# Designing a minibinder against a phage protein from Betaproteobacteria

Target sequence: MLITFHSKATAEVLMRTSDAAPLLQLIGKLDSDHIPEQGVFTPEQLPAAIAALEAAIARQSAPADDEDHPDKEPVHPVDREVSLQQRAYPLLDMMRQSLAARASLTWSVSRGW

Starting binder sequence: MRRRMERLERRLARGVKNGEVRFELDEYWLFIYIYLPDRGRMIVPLPRIPDERRFLDDLERVVDEVLRELN

Computed backbone of the complex, before any changes:
Amino acid sequence: MLITFHSKATAEVLMRTSDAAPLLQLIGKLDSDHIPEQGVFTPEQLPAAIAALEAAIARQSAPADDEDHPDKEPVHPVDREVSLQQRAYPLLDMMRQSLAARASLTWSVSRGW
Amino acid sequence: MRRRMERLERRLARGVKNGEVRFELDEYWLFIYIYLPDRGRMIVPLPRIPDERRFLDDLERVVDEVLRELN
Repeated sequence: MLITFHSKATAEVLMRTSDAAPLLQLIGKLDSDHIPEQGVFTPEQLPAAIAALEAAIARQSAPADDEDHPDKEPVHPVDREVSLQQRAYPLLDMMRQSLAARASLTWSVSRGW
Repeated sequence: MRRRMERLERRLARGVKNGEVRFELDEYWLFIYIYLPDRGRMIVPLPRIPDERRFLDDLERVVDEVLRELN
């Protein structure tokens, strides 16, 4: 199942709902685990949404709580999975461009109208 | 991995009407760029994961869902 993000400032971005849902949860756009079939970030809402994602990324990507281990790897090889920063990047970039252009960012879920 | 990706790219390209498709792979992402004359530019970002087989299965599912969405 796909979700489509649209903004006049950017190309459309299509994501799996499983990839988008955690991001929308962090911003407060989900009700429970359910993505609304349609939604919007107005230009007035974008700064708070961007800040919410950036704050969540900072919490998860903060340096090790113990930086006196300079010879320890902060990420194991098996932990090369995409970080929150990387998972959020396509939407965050779209939000930043939309804010700069003072454009709304809307979405719809592929189940139709 | 490359052969399966190339087959999926061609499959998506055949399925989009009057459009162009390009896969671009980098360290953390596969980006699917789709250019449709009636809809414009679309990007489908798929995060890479260490399990190559699971990644390619995810990609195949995404290709199928994109084709369903566009058709």

None of these binders was made or tested; all structures and outcomes were computed predictions.

## Step 1: Arg68His

Binder Arg68, in helix 2, had no lasting contact with the target. Following Arg68His, the binder was predicted to bind about as tightly as the baseline (the best design so far, here the starting one). Histidine made no stable contact either, which probably explained the tie. The substitution was not kept.

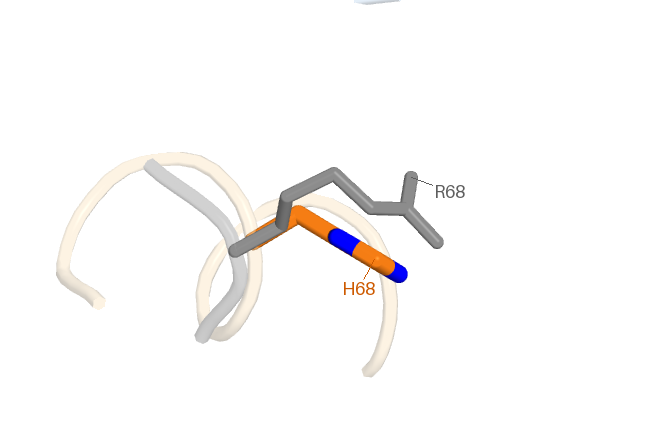
Arg68His, with the old side chain gray and the new one orange; target residues, blue when shown, were too distant to draw. Only one of the repeated predictions is pictured each time, with dashes for its possible hydrogen bonds; the text goes by what most predictions agree on, which may be fewer bonds.

## Step 2: Arg41Met

Binder Arg41, in strand 3, shared a backbone hydrogen bond with target Glu12. Against the baseline, the variant roughly tied on predicted affinity and was set aside. Methionine kept the bond, which needs only main-chain atoms, and added an apparently unimportant contact with target Ala11.

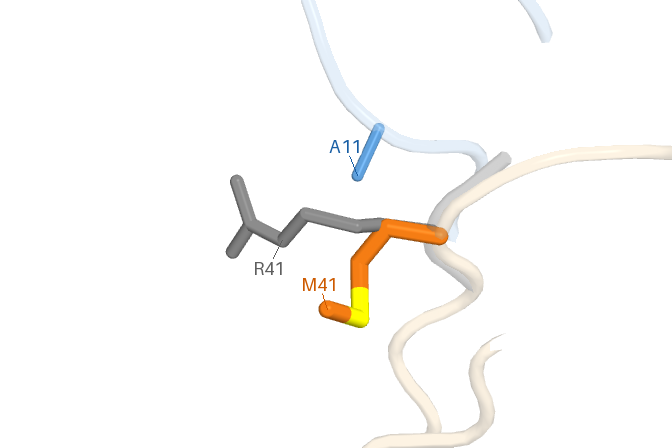
Arg41Met beside target Ala11.

## Step 3: Pro50Asn

Pro50, in a binder loop, rested against target Glu81. Modelled binding after Pro50Asn was on par with that of the baseline, which stayed in place. Asparagine only grazed target Asp79, suggesting that the proline's contact had contributed little.

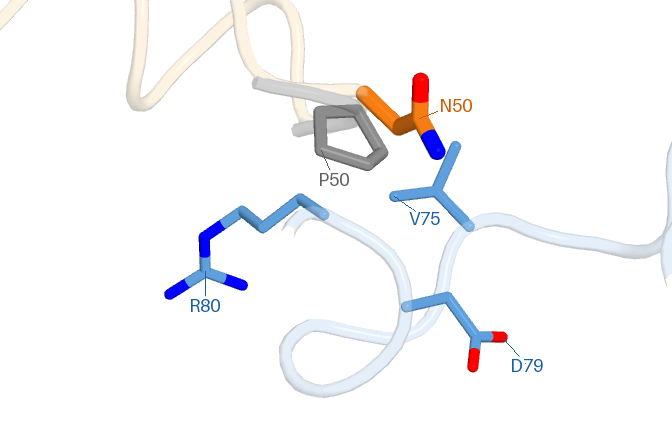
Pro50Asn, with the old binder overlaid on the new pose, near target Val75, Asp79 and Arg80.

## Step 4: Arg39His + Val62Gln

Binder Arg39, in strand 3, formed a salt bridge with target Glu12, while Val62, in helix 2, lay against target Arg16. Per the model, the pair probably impaired recognition, and it was dropped.

His39 hydrogen-bonded to Glu12 and Gln62 still met Arg16. Binder Glu69 reached target Leu2, but binder Leu46 and Pro47 parted from target Arg16 and Asp19, respectively. Trading a charge pair for a mostly neutral histidine may have cost affinity, although neither substitution was tried alone.

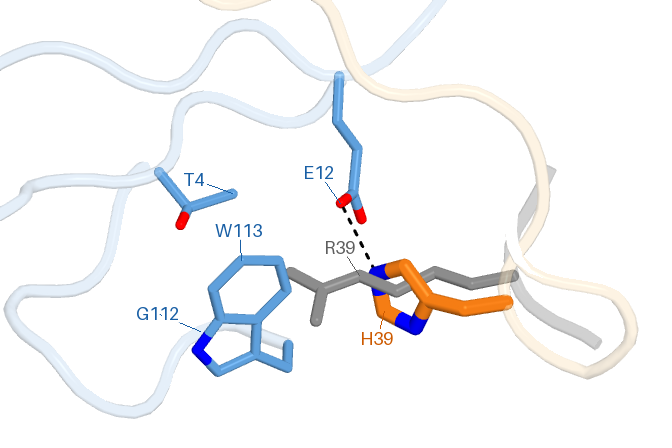
Arg39His with target Thr4, Glu12, Gly112 and Trp113.

## Step 5: Arg39Val + Ile43Tyr

In binder strand 3, Arg39 paired with target Glu12, while Ile43 touched target Ala11 and made backbone hydrogen bonds with Glu12 and Leu14. Introducing both substitutions lowered predicted affinity, so neither was kept.

Val39 could not form the salt bridge. Tyr43 preserved the backbone bonds but leaned on target Val13. The binder shifted, gaining contacts with target Trp113 while its Trp29 and Pro47 lost target Arg87 and Asp19. The missing charge, the bulkier ring or both could have been responsible.

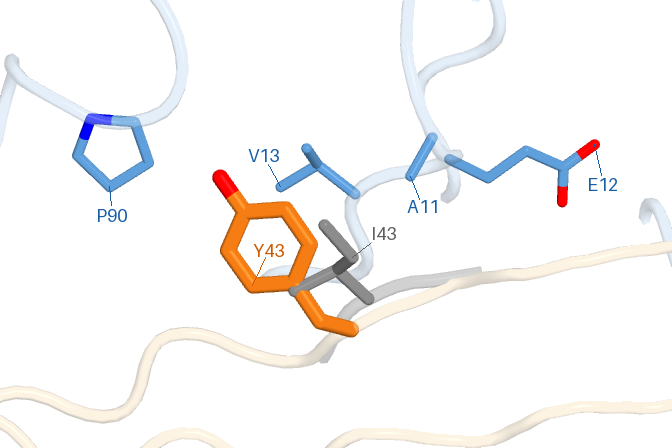
Ile43Tyr with target Ala11, Glu12, Val13 and Pro90.

## Step 6: Arg41Asn + Glu65Asp

Binder Arg41 bonded backbone to backbone with target Glu12. Binder Glu65, in helix 2, hydrogen-bonded to the backbone of target Met1 and touched both Met1 and Leu2. Carrying both substitutions, the design was predicted to be a stronger binder, and it became the baseline.

Both hydrogen bonds survived, and Asp65 still lay against Leu2, though no longer against Met1. Shorter side chains may have given up less freedom on binding, but the contacts did not explain the gain or assign it to either substitution.

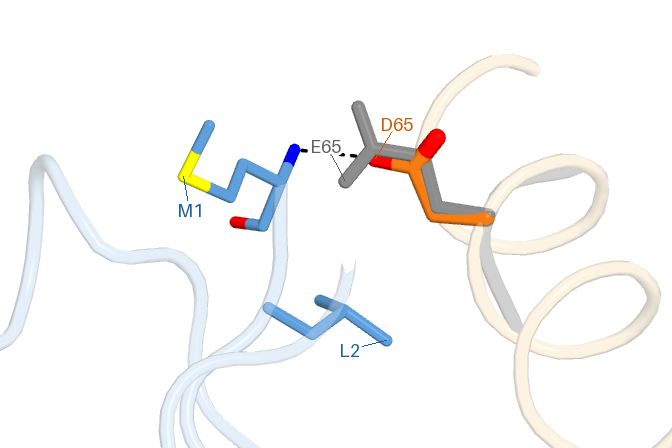
Glu65Asp beside target Met1 and Leu2.

## Step 7: Tyr28Leu + Val66Tyr

Tyr28, in a binder loop, rested on target Gln86, and Val66, in helix 2, just brushed target Leu2. Following these substitutions, the binder was expected to bind far less tightly, and the baseline stood.

Leu28 made a backbone hydrogen bond to Gln86, Tyr66 pressed against target Leu2 and Leu14, and the binder changed position. The large tyrosine may have pushed it out of its fit, though removing the ring at position 28 could also have mattered.

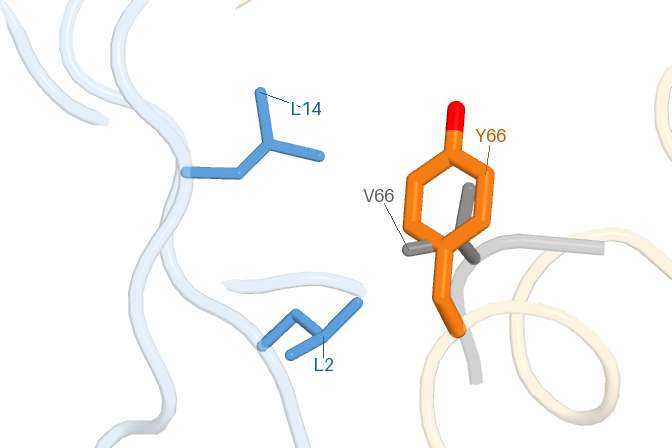
Val66Tyr beside target Leu2 and Leu14.

## Step 8: Val44Tyr + Pro47Trp

In binder strand 3, Val44 contacted target Leu14 and Pro47 contacted target Asp19. Against the baseline, this variant lost on computed affinity and was discarded.

Tyr44 touched target Leu14 and Met15 and hydrogen-bonded to Arg16, while Trp47 spread across target Asp19, Val82, Gln86 and Arg87. However, binder Tyr28 lost Gln86, and binder Asp65 lost its bond to target Met1. The big rings seemingly gained their contacts at the expense of more useful ones.

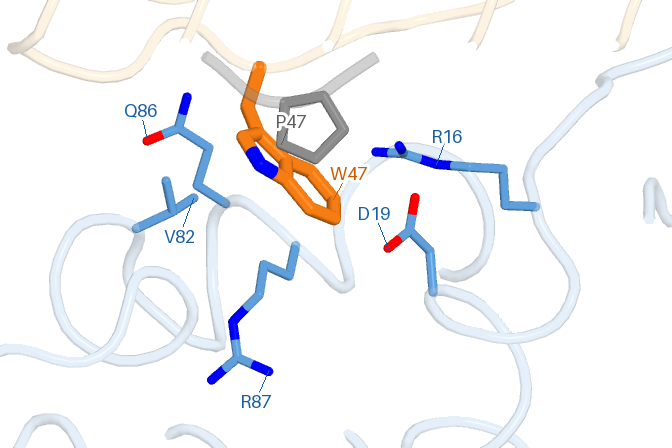
Pro47Trp with target Arg16, Asp19, Val82, Gln86 and Arg87.

## Step 9: Arg3Met

Binder Arg3, in helix 1, made no persistent target contact. Predicted binding after Arg3Met was about level with the baseline, which was retained. Methionine likewise found no partner, so the lost charge probably mattered little to the interface.

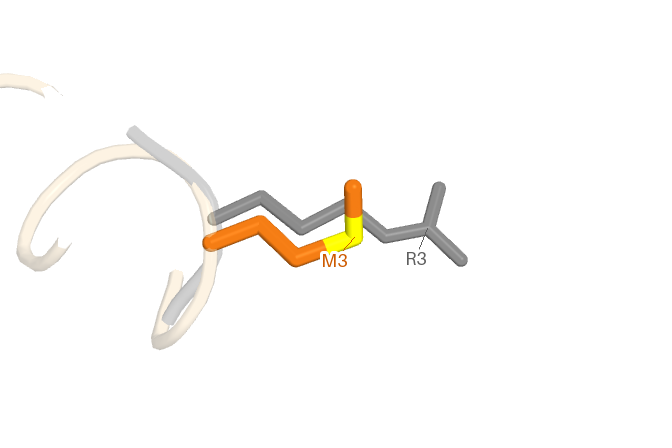
Arg3Met, with no target residue near enough to draw.

## Step 10: Trp29Phe

Binder Trp29, in strand 2, lay against target Gln86, Arg87 and Pro90. Per the model, Trp29Phe probably enhanced recognition, and it joined the baseline.

Phenylalanine kept Gln86 and Pro90 but gave up Arg87. Its smaller, wholly nonpolar ring may have sat more comfortably against this target helix, although the contacts alone did not account for the improvement.

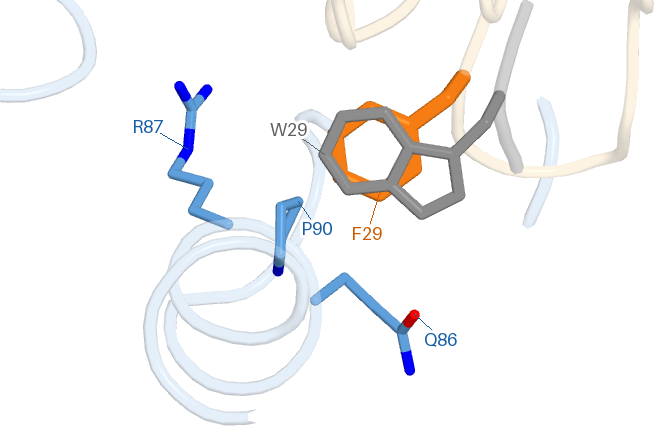
Trp29Phe with target Gln86, Arg87 and Pro90.

## Step 11: Met42Gln + Arg68His

Binder Met42, in strand 3, touched target Glu12 and Leu14, while binder Arg68 had no regular partner. Introducing the pair reduced modelled affinity, and it was not carried forward.

Gln42 kept Glu12 but lost Leu14, and His68 stayed free of the target. Since Arg68His had been neutral in step 1, the polar replacement for methionine was the likelier cause.

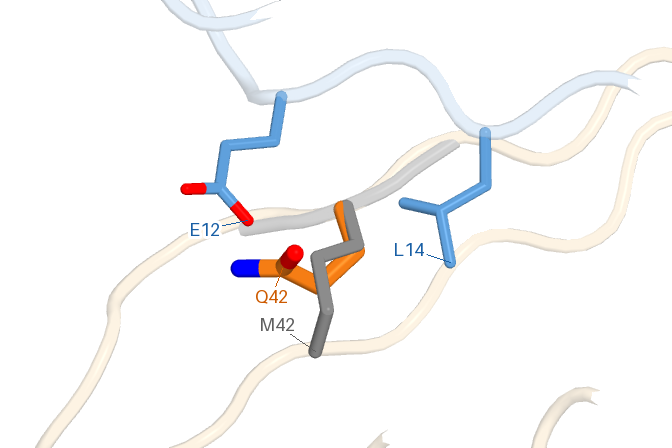
Met42Gln beside target Glu12 and Leu14.

## Step 12: Arg2Met + Arg68His

Neither binder Arg2, in helix 1, nor Arg68, in helix 2, engaged the target consistently. Carrying both substitutions, the binder was predicted to be much like the baseline, which remained. Binder Met2 found no partner, and His68 settled against target Trp113, apparently a contact of little value.

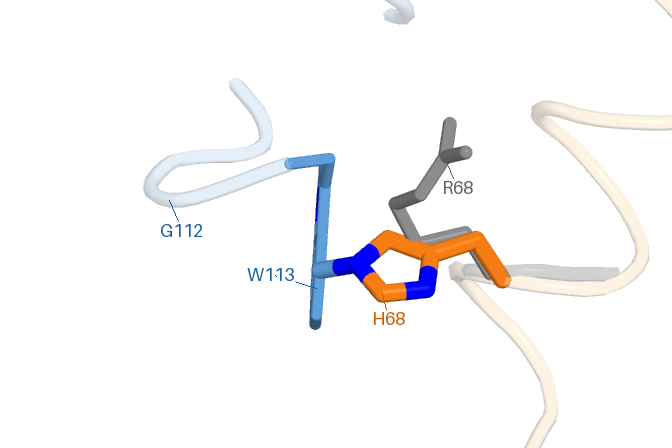
Arg68His near target Gly112 and Trp113.

## Step 13: Met42Gln

Binder Met42, which lay against target Glu12 and Leu14, was now changed alone. Following Met42Gln, the binder was predicted to bind less tightly, and the substitution was rejected.

Glutamine gained a hydrogen bond to Glu12 but lost Leu14. This supported the reading of step 11: a polar amide was probably a poor substitute for a hydrophobic side chain beside leucine, even with an added bond.

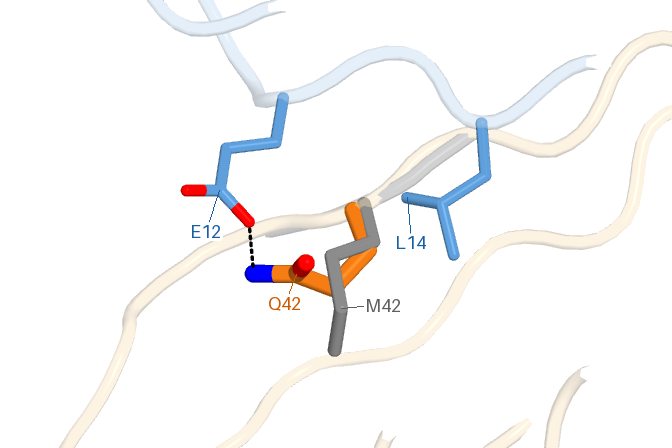
Met42Gln with target Glu12 and Leu14.

## Step 14: Val16Ile

Val16, in a binder loop, had no sustained contact with the target. Against the baseline, Val16Ile came out about even on predicted affinity and was not adopted. Isoleucine also stayed off the interface, so its extra carbon presumably had nothing to offer.

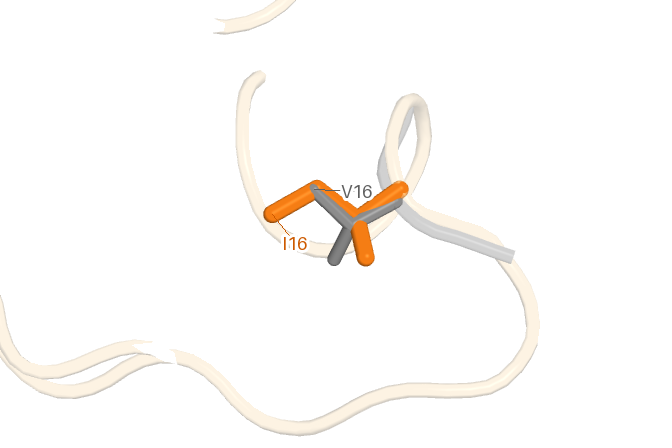
Val16Ile, with no target residue close enough to show.

## Step 15: Val44Asn

Binder Val44, in strand 3, sat against target Leu14. Computed binding after Val44Asn was far worse than that of the baseline, which was kept.

The binder could not be placed reliably on the target, so no new contacts could be read. Asparagine is close to valine in size but polar and less inclined to form strands, so it may have undermined both the hydrophobic contact and the neighboring backbone pairing.

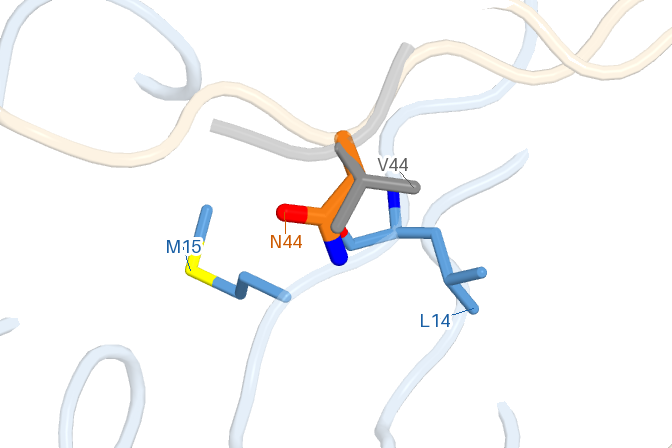
Val44Asn with target Leu14 and Met15.

## Step 16: Asn41Arg + Met42Gln

Binder Asn41 held the backbone bond to target Glu12, and binder Met42 touched Glu12 and Leu14. Per the model, this pair probably impaired recognition severely, and it was dropped.

Arg41 kept the backbone bond and reached target Ala11. Gln42 hydrogen-bonded to Glu12 and this time still touched Leu14, suggesting that its drawback lay in its polarity more than in a missing contact. The loss exceeded that from Met42Gln alone, implying that asparagine suited position 41 better than arginine, for reasons the contacts did not reveal.

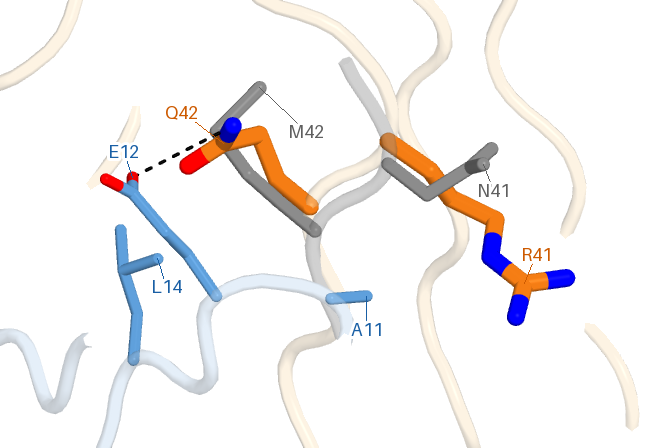
Asn41Arg + Met42Gln with target Ala11, Glu12 and Leu14.

## Step 17: Asp51Ser + Arg68His

Binder Asp51, in a loop, and Arg68, in helix 2, both lacked stable target contacts. Introducing the pair left predicted affinity about the same, and the baseline was unchanged. Neither new residue engaged the target steadily, the likely reason for the tie.

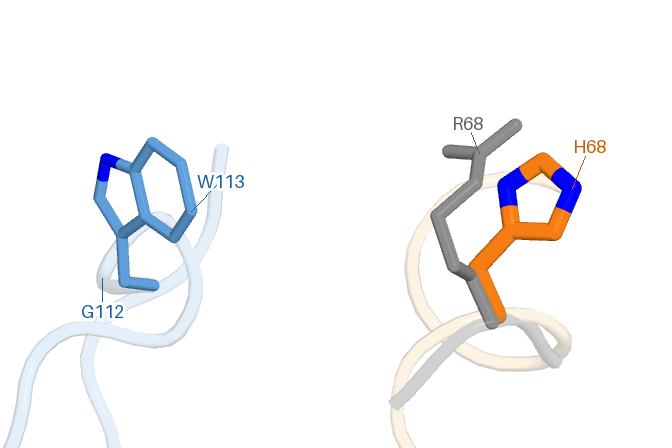
Arg68His with target Gly112 and Trp113.

## The final design and what the target wanted

The best design carried Trp29Phe + Arg41Asn + Glu65Asp. It was predicted to bind far better than the starting binder, with a confidently modelled interface.

Final binder sequence: MRRRMERLERRLARGVKNGEVRFELDEYFLFIYIYLPDRGNMIVPLPRIPDERRFLDDLERVVDDVLRELN

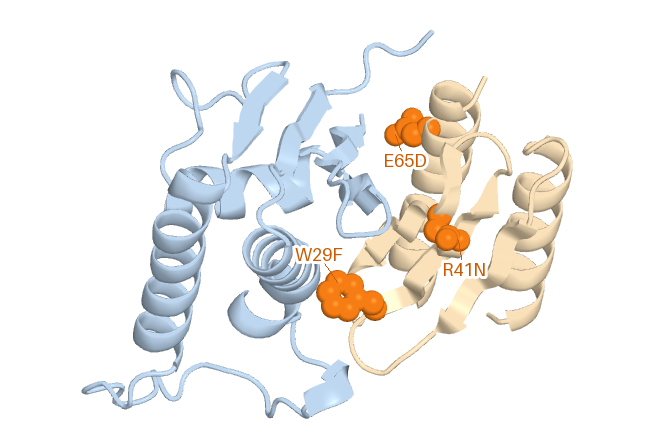
The final complex, with the target pale blue, the binder pale orange and the side chains changed from the start as orange spheres.

The predictions favored a binder strand paired, through the backbone at positions 41 and 43, with target Glu12 and Leu14. Hydrophobic side chains of moderate size lined it: Met42 and Val44 on target Leu14, Ile43 on target Ala11, and Pro45 on target Val13, Met15 and Pro90. Asparagine appeared preferable to arginine at position 41. Against target Gln86 and Pro90, phenylalanine did better than tryptophan at position 29, with binder Tyr28 alongside.

Around this core, the favored design kept salt bridges from binder Arg39 to target Glu12 and from binder Asp58 to target Arg16, plus a hydrogen bond from binder Asp65 to the backbone of target Met1. Pro45 and Asp58 were never varied, so their roles rested on the modelled structure alone.

The predictions argued against polar amides at positions 42 and 44. Less certainly, since these changes came in pairs, they disfavored removing Arg39 or placing large aromatic rings at 43, 44, 47 or 66. Substitutions at binder positions 2, 3, 16, 50, 51 and 68 made little difference, and extra contacts alone were no guide to better predicted binding.